# Designing a minibinder against MazF1

The target is the endoribonuclease MazF1 from Rugosimonospora.

Target sequence, possibly one domain of the protein: MVTGAARRGDAGGGPRSAEVRPISGRRSPHPRRGQVYWLDVPGVGRRPWLIVSADEINRTAELDHVVAVRVSTADRRRHLPTVVALGPGEPLSGSVLAGTVMQVRRDRFVELAGTLSPDVMSSVDIALRETLGLR

Starting binder sequence: GLSEEELKEHAKYLLEVDPVLDALEEFVNKKKGKKVKFKEVSEEEMKKLSKEFIKKVFKGKNISDEELDILTEKFFEEKIKPYYN

Every structure and binding effect described here is a computational prediction, not a measurement.

## Trial 1

Problem: After the binder mutations D18→A and P19→A, does predicted binding go down?

Solution: Yes, it goes down, and the starting design remains the incumbent. In the binder's second helix, D18 forms a salt bridge with target R70, while P19 rests against target R47, W49 and R70. The variant cannot be placed reliably on the target. Losing a charge and some nonpolar surface could both contribute.

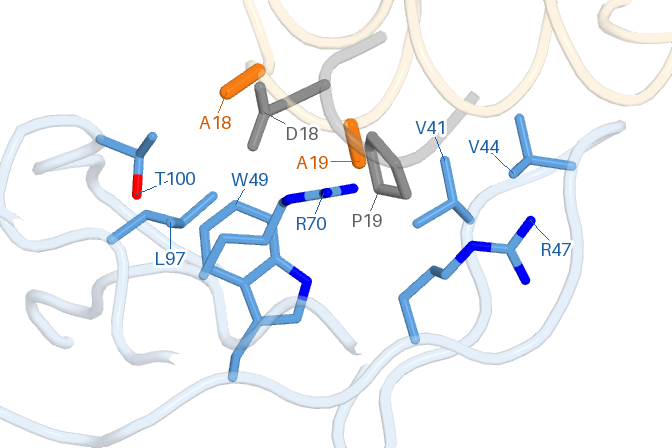
Binder D18→A and P19→A near target R47, W49 and R70, with old side chains gray, new ones orange and target residues blue. Throughout, dashed lines are the polar contacts of just the one model drawn; the description keeps to bonds found in a majority of the models.

## Trial 2

Problem: Would a variant with D18→Y and Y83→D be preferred over the incumbent?

Solution: No, the incumbent is predicted to bind better. Tyrosine cannot reproduce the salt bridge from binder D18 to target R70, and aspartate lacks the ring that binder Y83 lays against its hydrogen-bonding partner, target R76. With no dependable model of the new complex, either loss may be responsible.

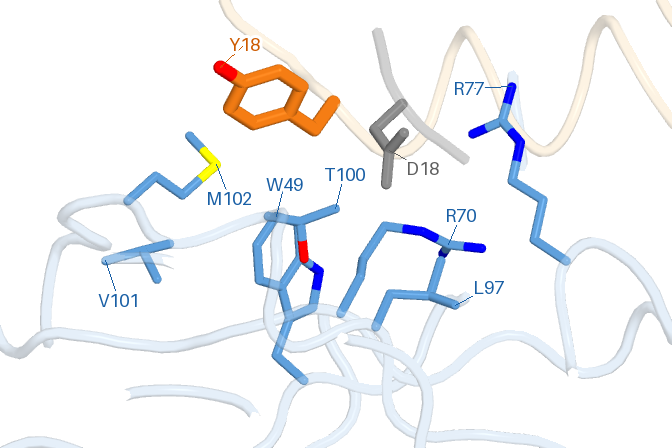
Binder D18→Y near target W49, R70 and R77.

## Trial 3

Problem: If P19→V and K37→A were made, would binding suffer?

Solution: No, predicted binding improves, and this variant becomes the incumbent. Binder V19 keeps the proline's contacts with target R47 and R70 and trades W49 for V41. Nearby, binder D22 now touches target A74, and binder E25 gains hydrogen bonds to the backbone of target D75 and R76.

Valine may seat the helix better, since proline constrains the backbone. Binder loop position 37 has no lasting target contact before or after, but its contribution cannot be separated out.

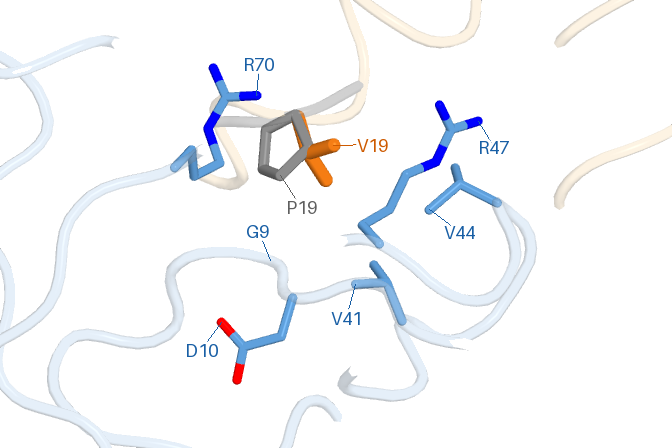
Binder P19→V near target V41, R47 and R70, with the old binder superimposed on the new pose.

## Trial 4

Problem: With Y13→F and V57→M, does predicted binding fall?

Solution: Yes, it falls sharply, and no convincing complex emerges. In the incumbent's first helix, Y13 lies against target P42 and hydrogen-bonds to its backbone; in the third, V57 touches target G43. Phenylalanine lacks the hydroxyl for that bond, a plausible cost, although the longer methionine may also matter.

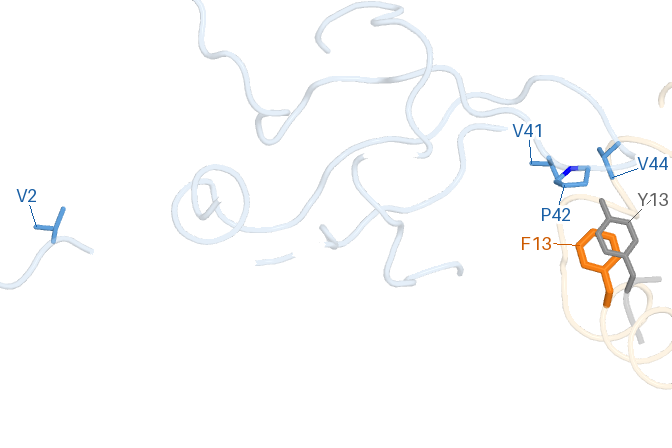
Binder Y13→F near target V41, P42 and V44.

## Trial 5

Problem: Would V19→K with D22→Q engage the target better than the incumbent does?

Solution: No, the prediction strongly favors the incumbent and leaves the variant's placement uncertain. Binder D22 forms salt bridges with target R70 and R76 and a hydrogen bond with S72. Glutamine removes its charge, while lysine at binder position 19 brings a positive charge toward target R47 and R70. Both probably suit this arginine-rich surface poorly.

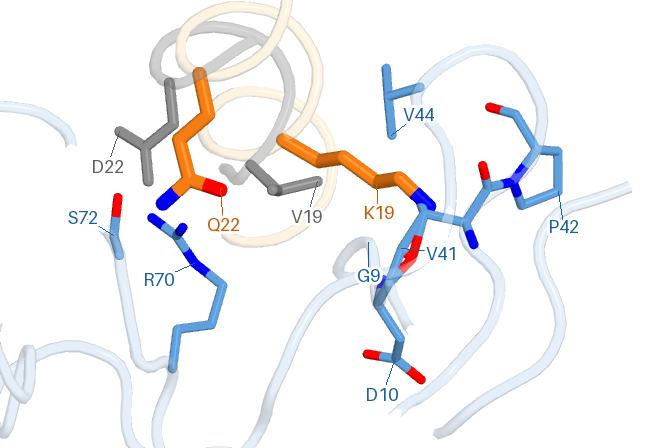
Binder D22→Q and V19→K, overlaid on the earlier pose, near target V41, R70 and S72.

## Trial 6

Problem: Would binding suffer under L21→V, A23→G and E78→V?

Solution: Yes, predicted binding suffers badly, with no reliable bound arrangement. Binder L21 touches target R76 and binder A23 touches target V44, whereas binder E78, in the fourth helix, has no regular target partner. Glycine is a reasonable suspect because it removes a contacting methyl group and tends to loosen helices, but it is not tested alone.

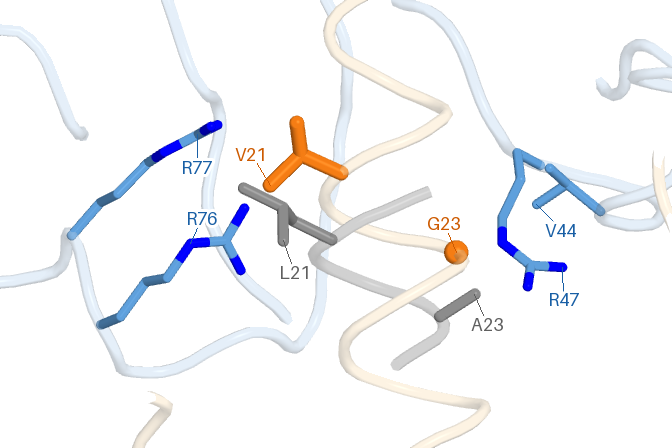
Binder L21→V and A23→G near target V44, R47 and R76.

## Trial 7

Problem: After D18→N, L21→F and D22→G, does modelled binding drop?

Solution: Yes, it drops steeply. The incumbent's D18 pairs with target R70 and R77, and its D22 with target R70 and R76. Both charges disappear, and a bulky ring replaces the leucine beside target R76. The new complex is unresolved, so the lost salt bridges are a likely explanation only.

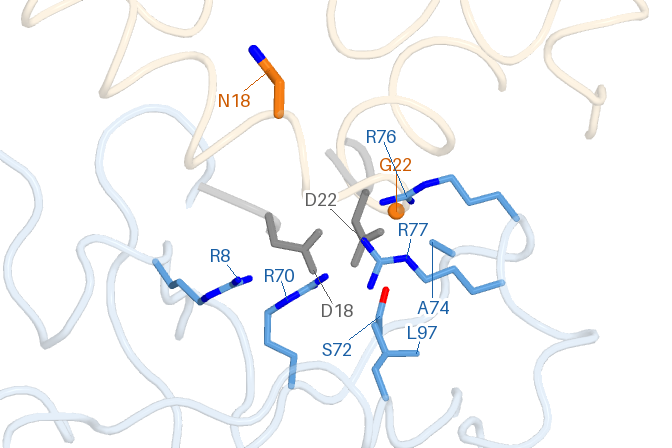
Binder D22→G and D18→N, overlaid on the earlier pose, near target R70, S72, R76 and R77.

## Trial 8

Problem: Would a binder carrying A23→S and E25→K be preferred over the incumbent?

Solution: No, the incumbent is expected to bind far better. Binder E25 forms a salt bridge with target R76 and hydrogen-bonds to that loop's backbone, despite the nearby negative charge of target D75. Lysine probably forfeits this grip, while serine puts a polar group beside nonpolar target V44. No trustworthy pose is available to distinguish these effects.

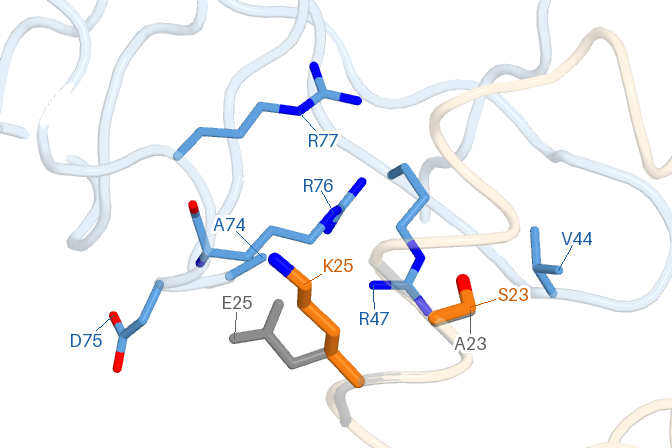
Binder E25→K and A23→S, overlaid on the earlier pose, near target V44, D75 and R76.

## Trial 9

Problem: If V19→E, L21→V and V57→M were made, would binding weaken?

Solution: No, predicted binding holds about steady, and the incumbent stays. Binder E19 still touches target R47 and R70, losing V41 but adding a hydrogen bond to W49. Binder V21 and M57 keep their respective contacts with target R76 and G43, while binder E25 loses its bond to the backbone of target R76.

Gains and losses may cancel. Tolerance of L21→V and V57→M here also shifts suspicion toward their companions in trials 4 and 6.

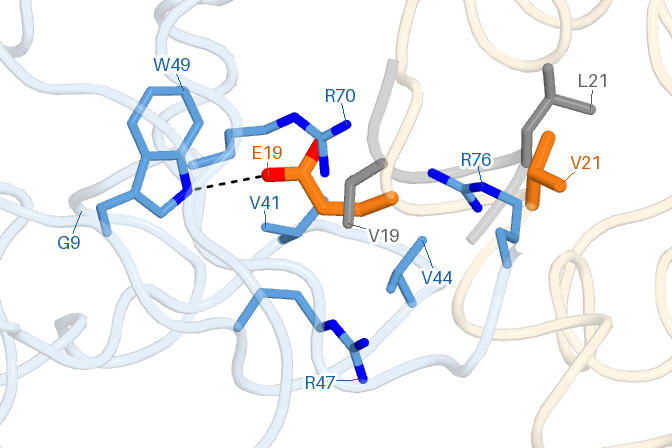
Binder V19→E and L21→V near target R47, W49, R70 and R76.

## Trial 10

Problem: Following D18→E, L21→V and E25→K, does predicted binding decline?

Solution: Yes, it declines greatly, and the binder finds no clear position. Binder residue 18 stays acidic, but extra length may misalign it with target R70 and R77. The shortened residue 21 was tolerated in trial 9. E25→K again turns a partner of target R76 into a like charge, making it a recurring suspect.

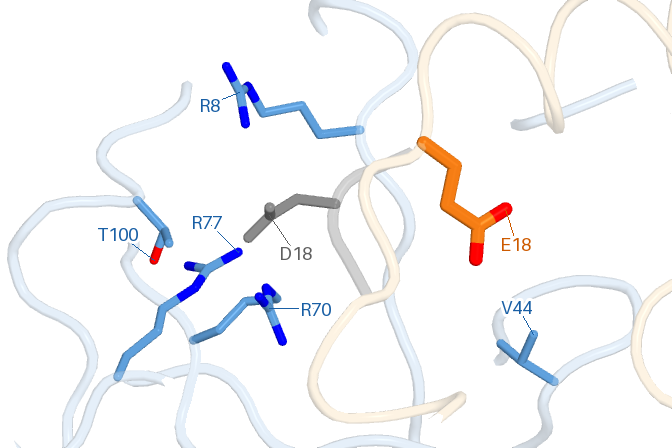
Binder D18→E, overlaid on the earlier pose, near target R70 and R77.

## Trial 11

Problem: Would L21→E with K35→R be favored over the incumbent?

Solution: No, the incumbent has better predicted binding. Binder E21 replaces leucine's packing against target R76 with salt bridges to R76 and R77, but binder D18 loses its own bridge to R77. In a binder loop, R35 preserves lysine's salt bridge with target D75. The binder's neighboring acids may compete for one arginine, so added salt bridges need not bring a net gain.

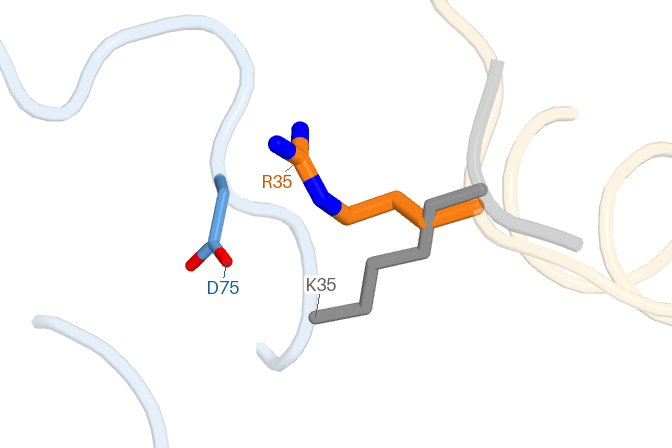
Binder K35→R beside target D75.

## Trial 12

Problem: If E9→K and F75→Y were introduced, would binding suffer?

Solution: No, computed binding improves, and both mutations join the incumbent. Binder positions 9 and 75, in the first and fourth helices, make no persistent target contact in either design. The contacts do not explain this gain.

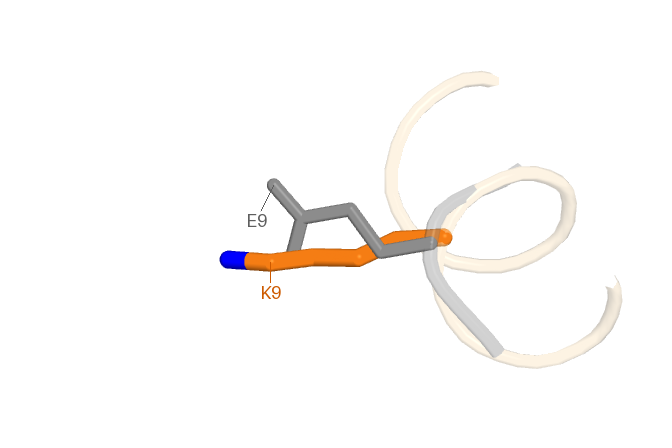
Binder E9→K, with no target residue close enough to show.

## Trial 13

Problem: After Y13→M and E26→F, does predicted binding go down?

Solution: Yes, by a wide margin, and the bound geometry becomes uncertain. Binder E26 forms a salt bridge with target R47 and a hydrogen bond with T73, neither of which phenylalanine can supply. Methionine likewise cannot replace the hydrogen bond from binder Y13 to target P42. Either loss could matter.

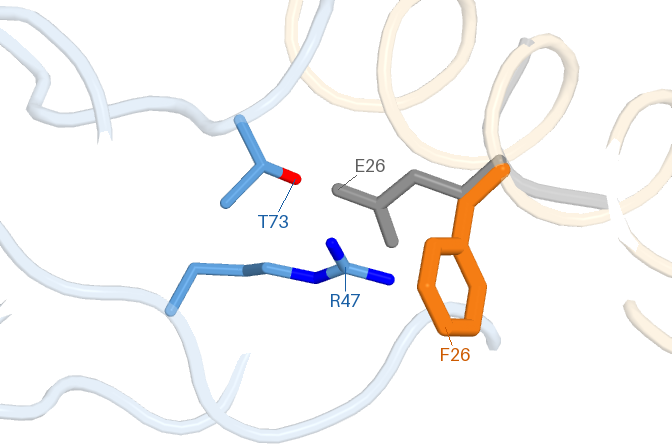
Binder E26→F, overlaid on the earlier pose, near target R47 and T73.

## Trial 14

Problem: Would the Y13→D and E26→Y variant be preferred for engaging the target?

Solution: No, the incumbent is predicted to bind much better. Aspartate removes the ring lying against target P42, and tyrosine offers target R47 no negative charge. No credible complex is obtained, but the result suggests that hydrogen-bonding ability alone is not enough at this pair of positions.

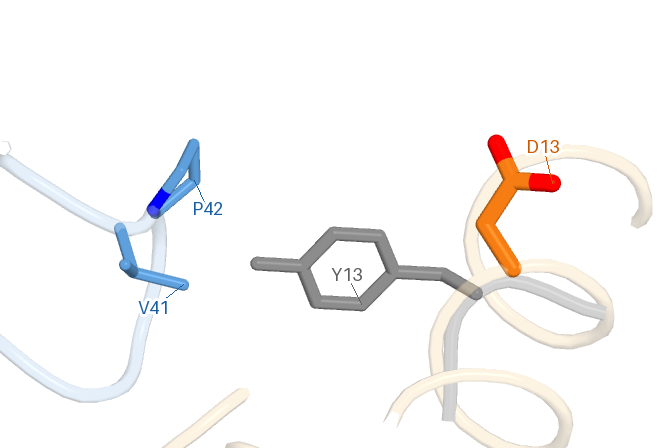
Binder Y13→D, overlaid on the earlier pose, near target V41 and P42.

## Trial 15

Problem: Would making L24→F, E67→Q and E78→V harm binding?

Solution: No, modelled binding improves, and all three enter the incumbent. None of these binder positions consistently touches the target, before or after. Elsewhere, binder V19 gains contact with target W49, and binder F38 with target R76. A shift in the binder's internal packing could explain this, though no single mutation can take the credit.

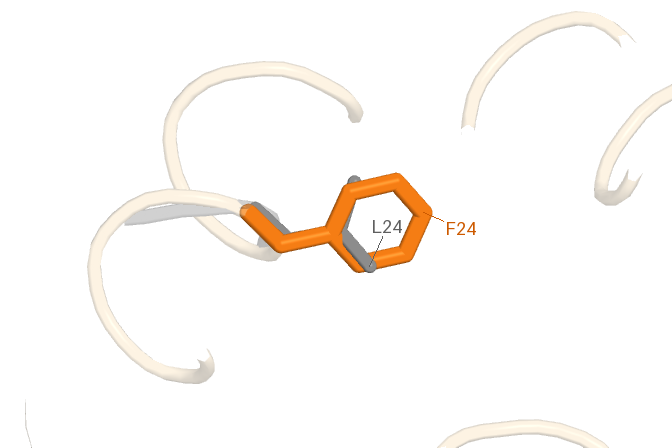
Binder L24→F, with no target residue near enough to draw.

## Trial 16

Problem: With D18→Q, D22→Y and A23→D, does predicted binding fall?

Solution: Yes, it falls heavily, leaving no well-defined complex. The binder loses the aspartates that engage target R70, R76 and R77. Its new aspartate probably cannot substitute, because it occupies the position facing nonpolar target V44.

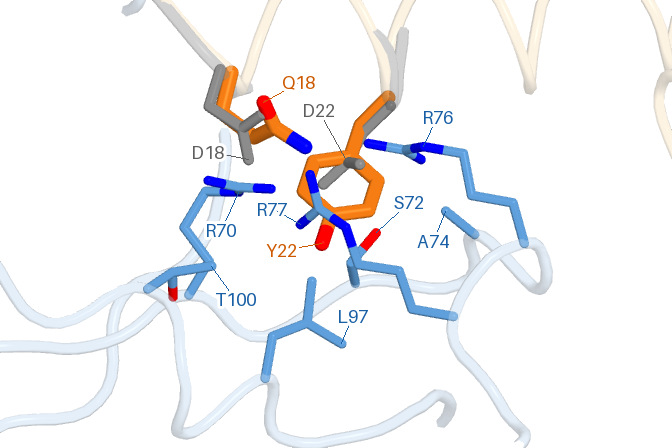
Binder D22→Y and D18→Q, overlaid on the earlier pose, near target R70, S72, R76 and R77.

## The final design and what the target favors

The best design comes from trial 15 and is predicted to bind far better than the start, with a confidently modelled interface. It carries E9→K, P19→V, L24→F, K37→A, E67→Q, F75→Y and E78→V.

Final binder sequence: GLSEEELKKHAKYLLEVDVVLDAFEEFVNKKKGKKVAFKEVSEEEMKKLSKEFIKKVFKGKNISDEQLDILTEKYFEVKIKPYYN

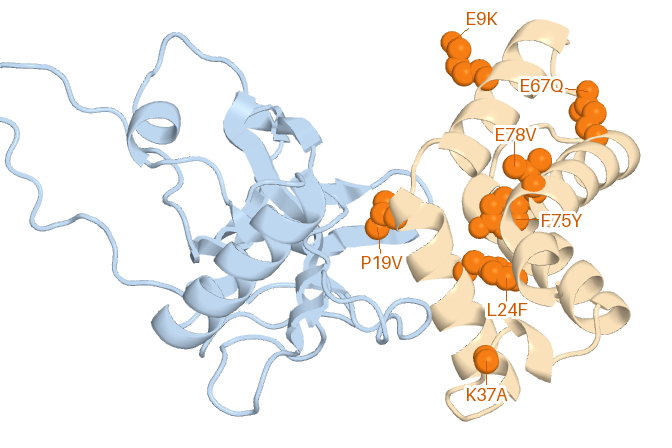
The final complex, with the target pale blue, the binder pale orange and side chains that differ from the start as orange spheres.

The predictions favor an acidic second helix facing the target's arginines: binder D18 with R70 and R77, D22 with R70 and R76, E25 with R76, and E26 with R47. Between these acids, they favor binder V19 against target V41, R47, W49 and R70, binder L21 against target R76, and binder A23 against target V44. Glutamate at 19 and valine at 21 are tolerated in one combination.

Around that helix, the favored binder keeps Y13 for the backbone of target P42, K35 for target D75, V57 for target G43, and aromatic F38 and Y83 for target R76. Mutations away from the interface can also improve predicted binding.

Since every trial combines mutations, single-position preferences remain inferences. The predictions argue against neutralizing or reversing the interface acids, replacing Y13, adding an acid at binder position 21, or putting glycine or a polar side chain at 23.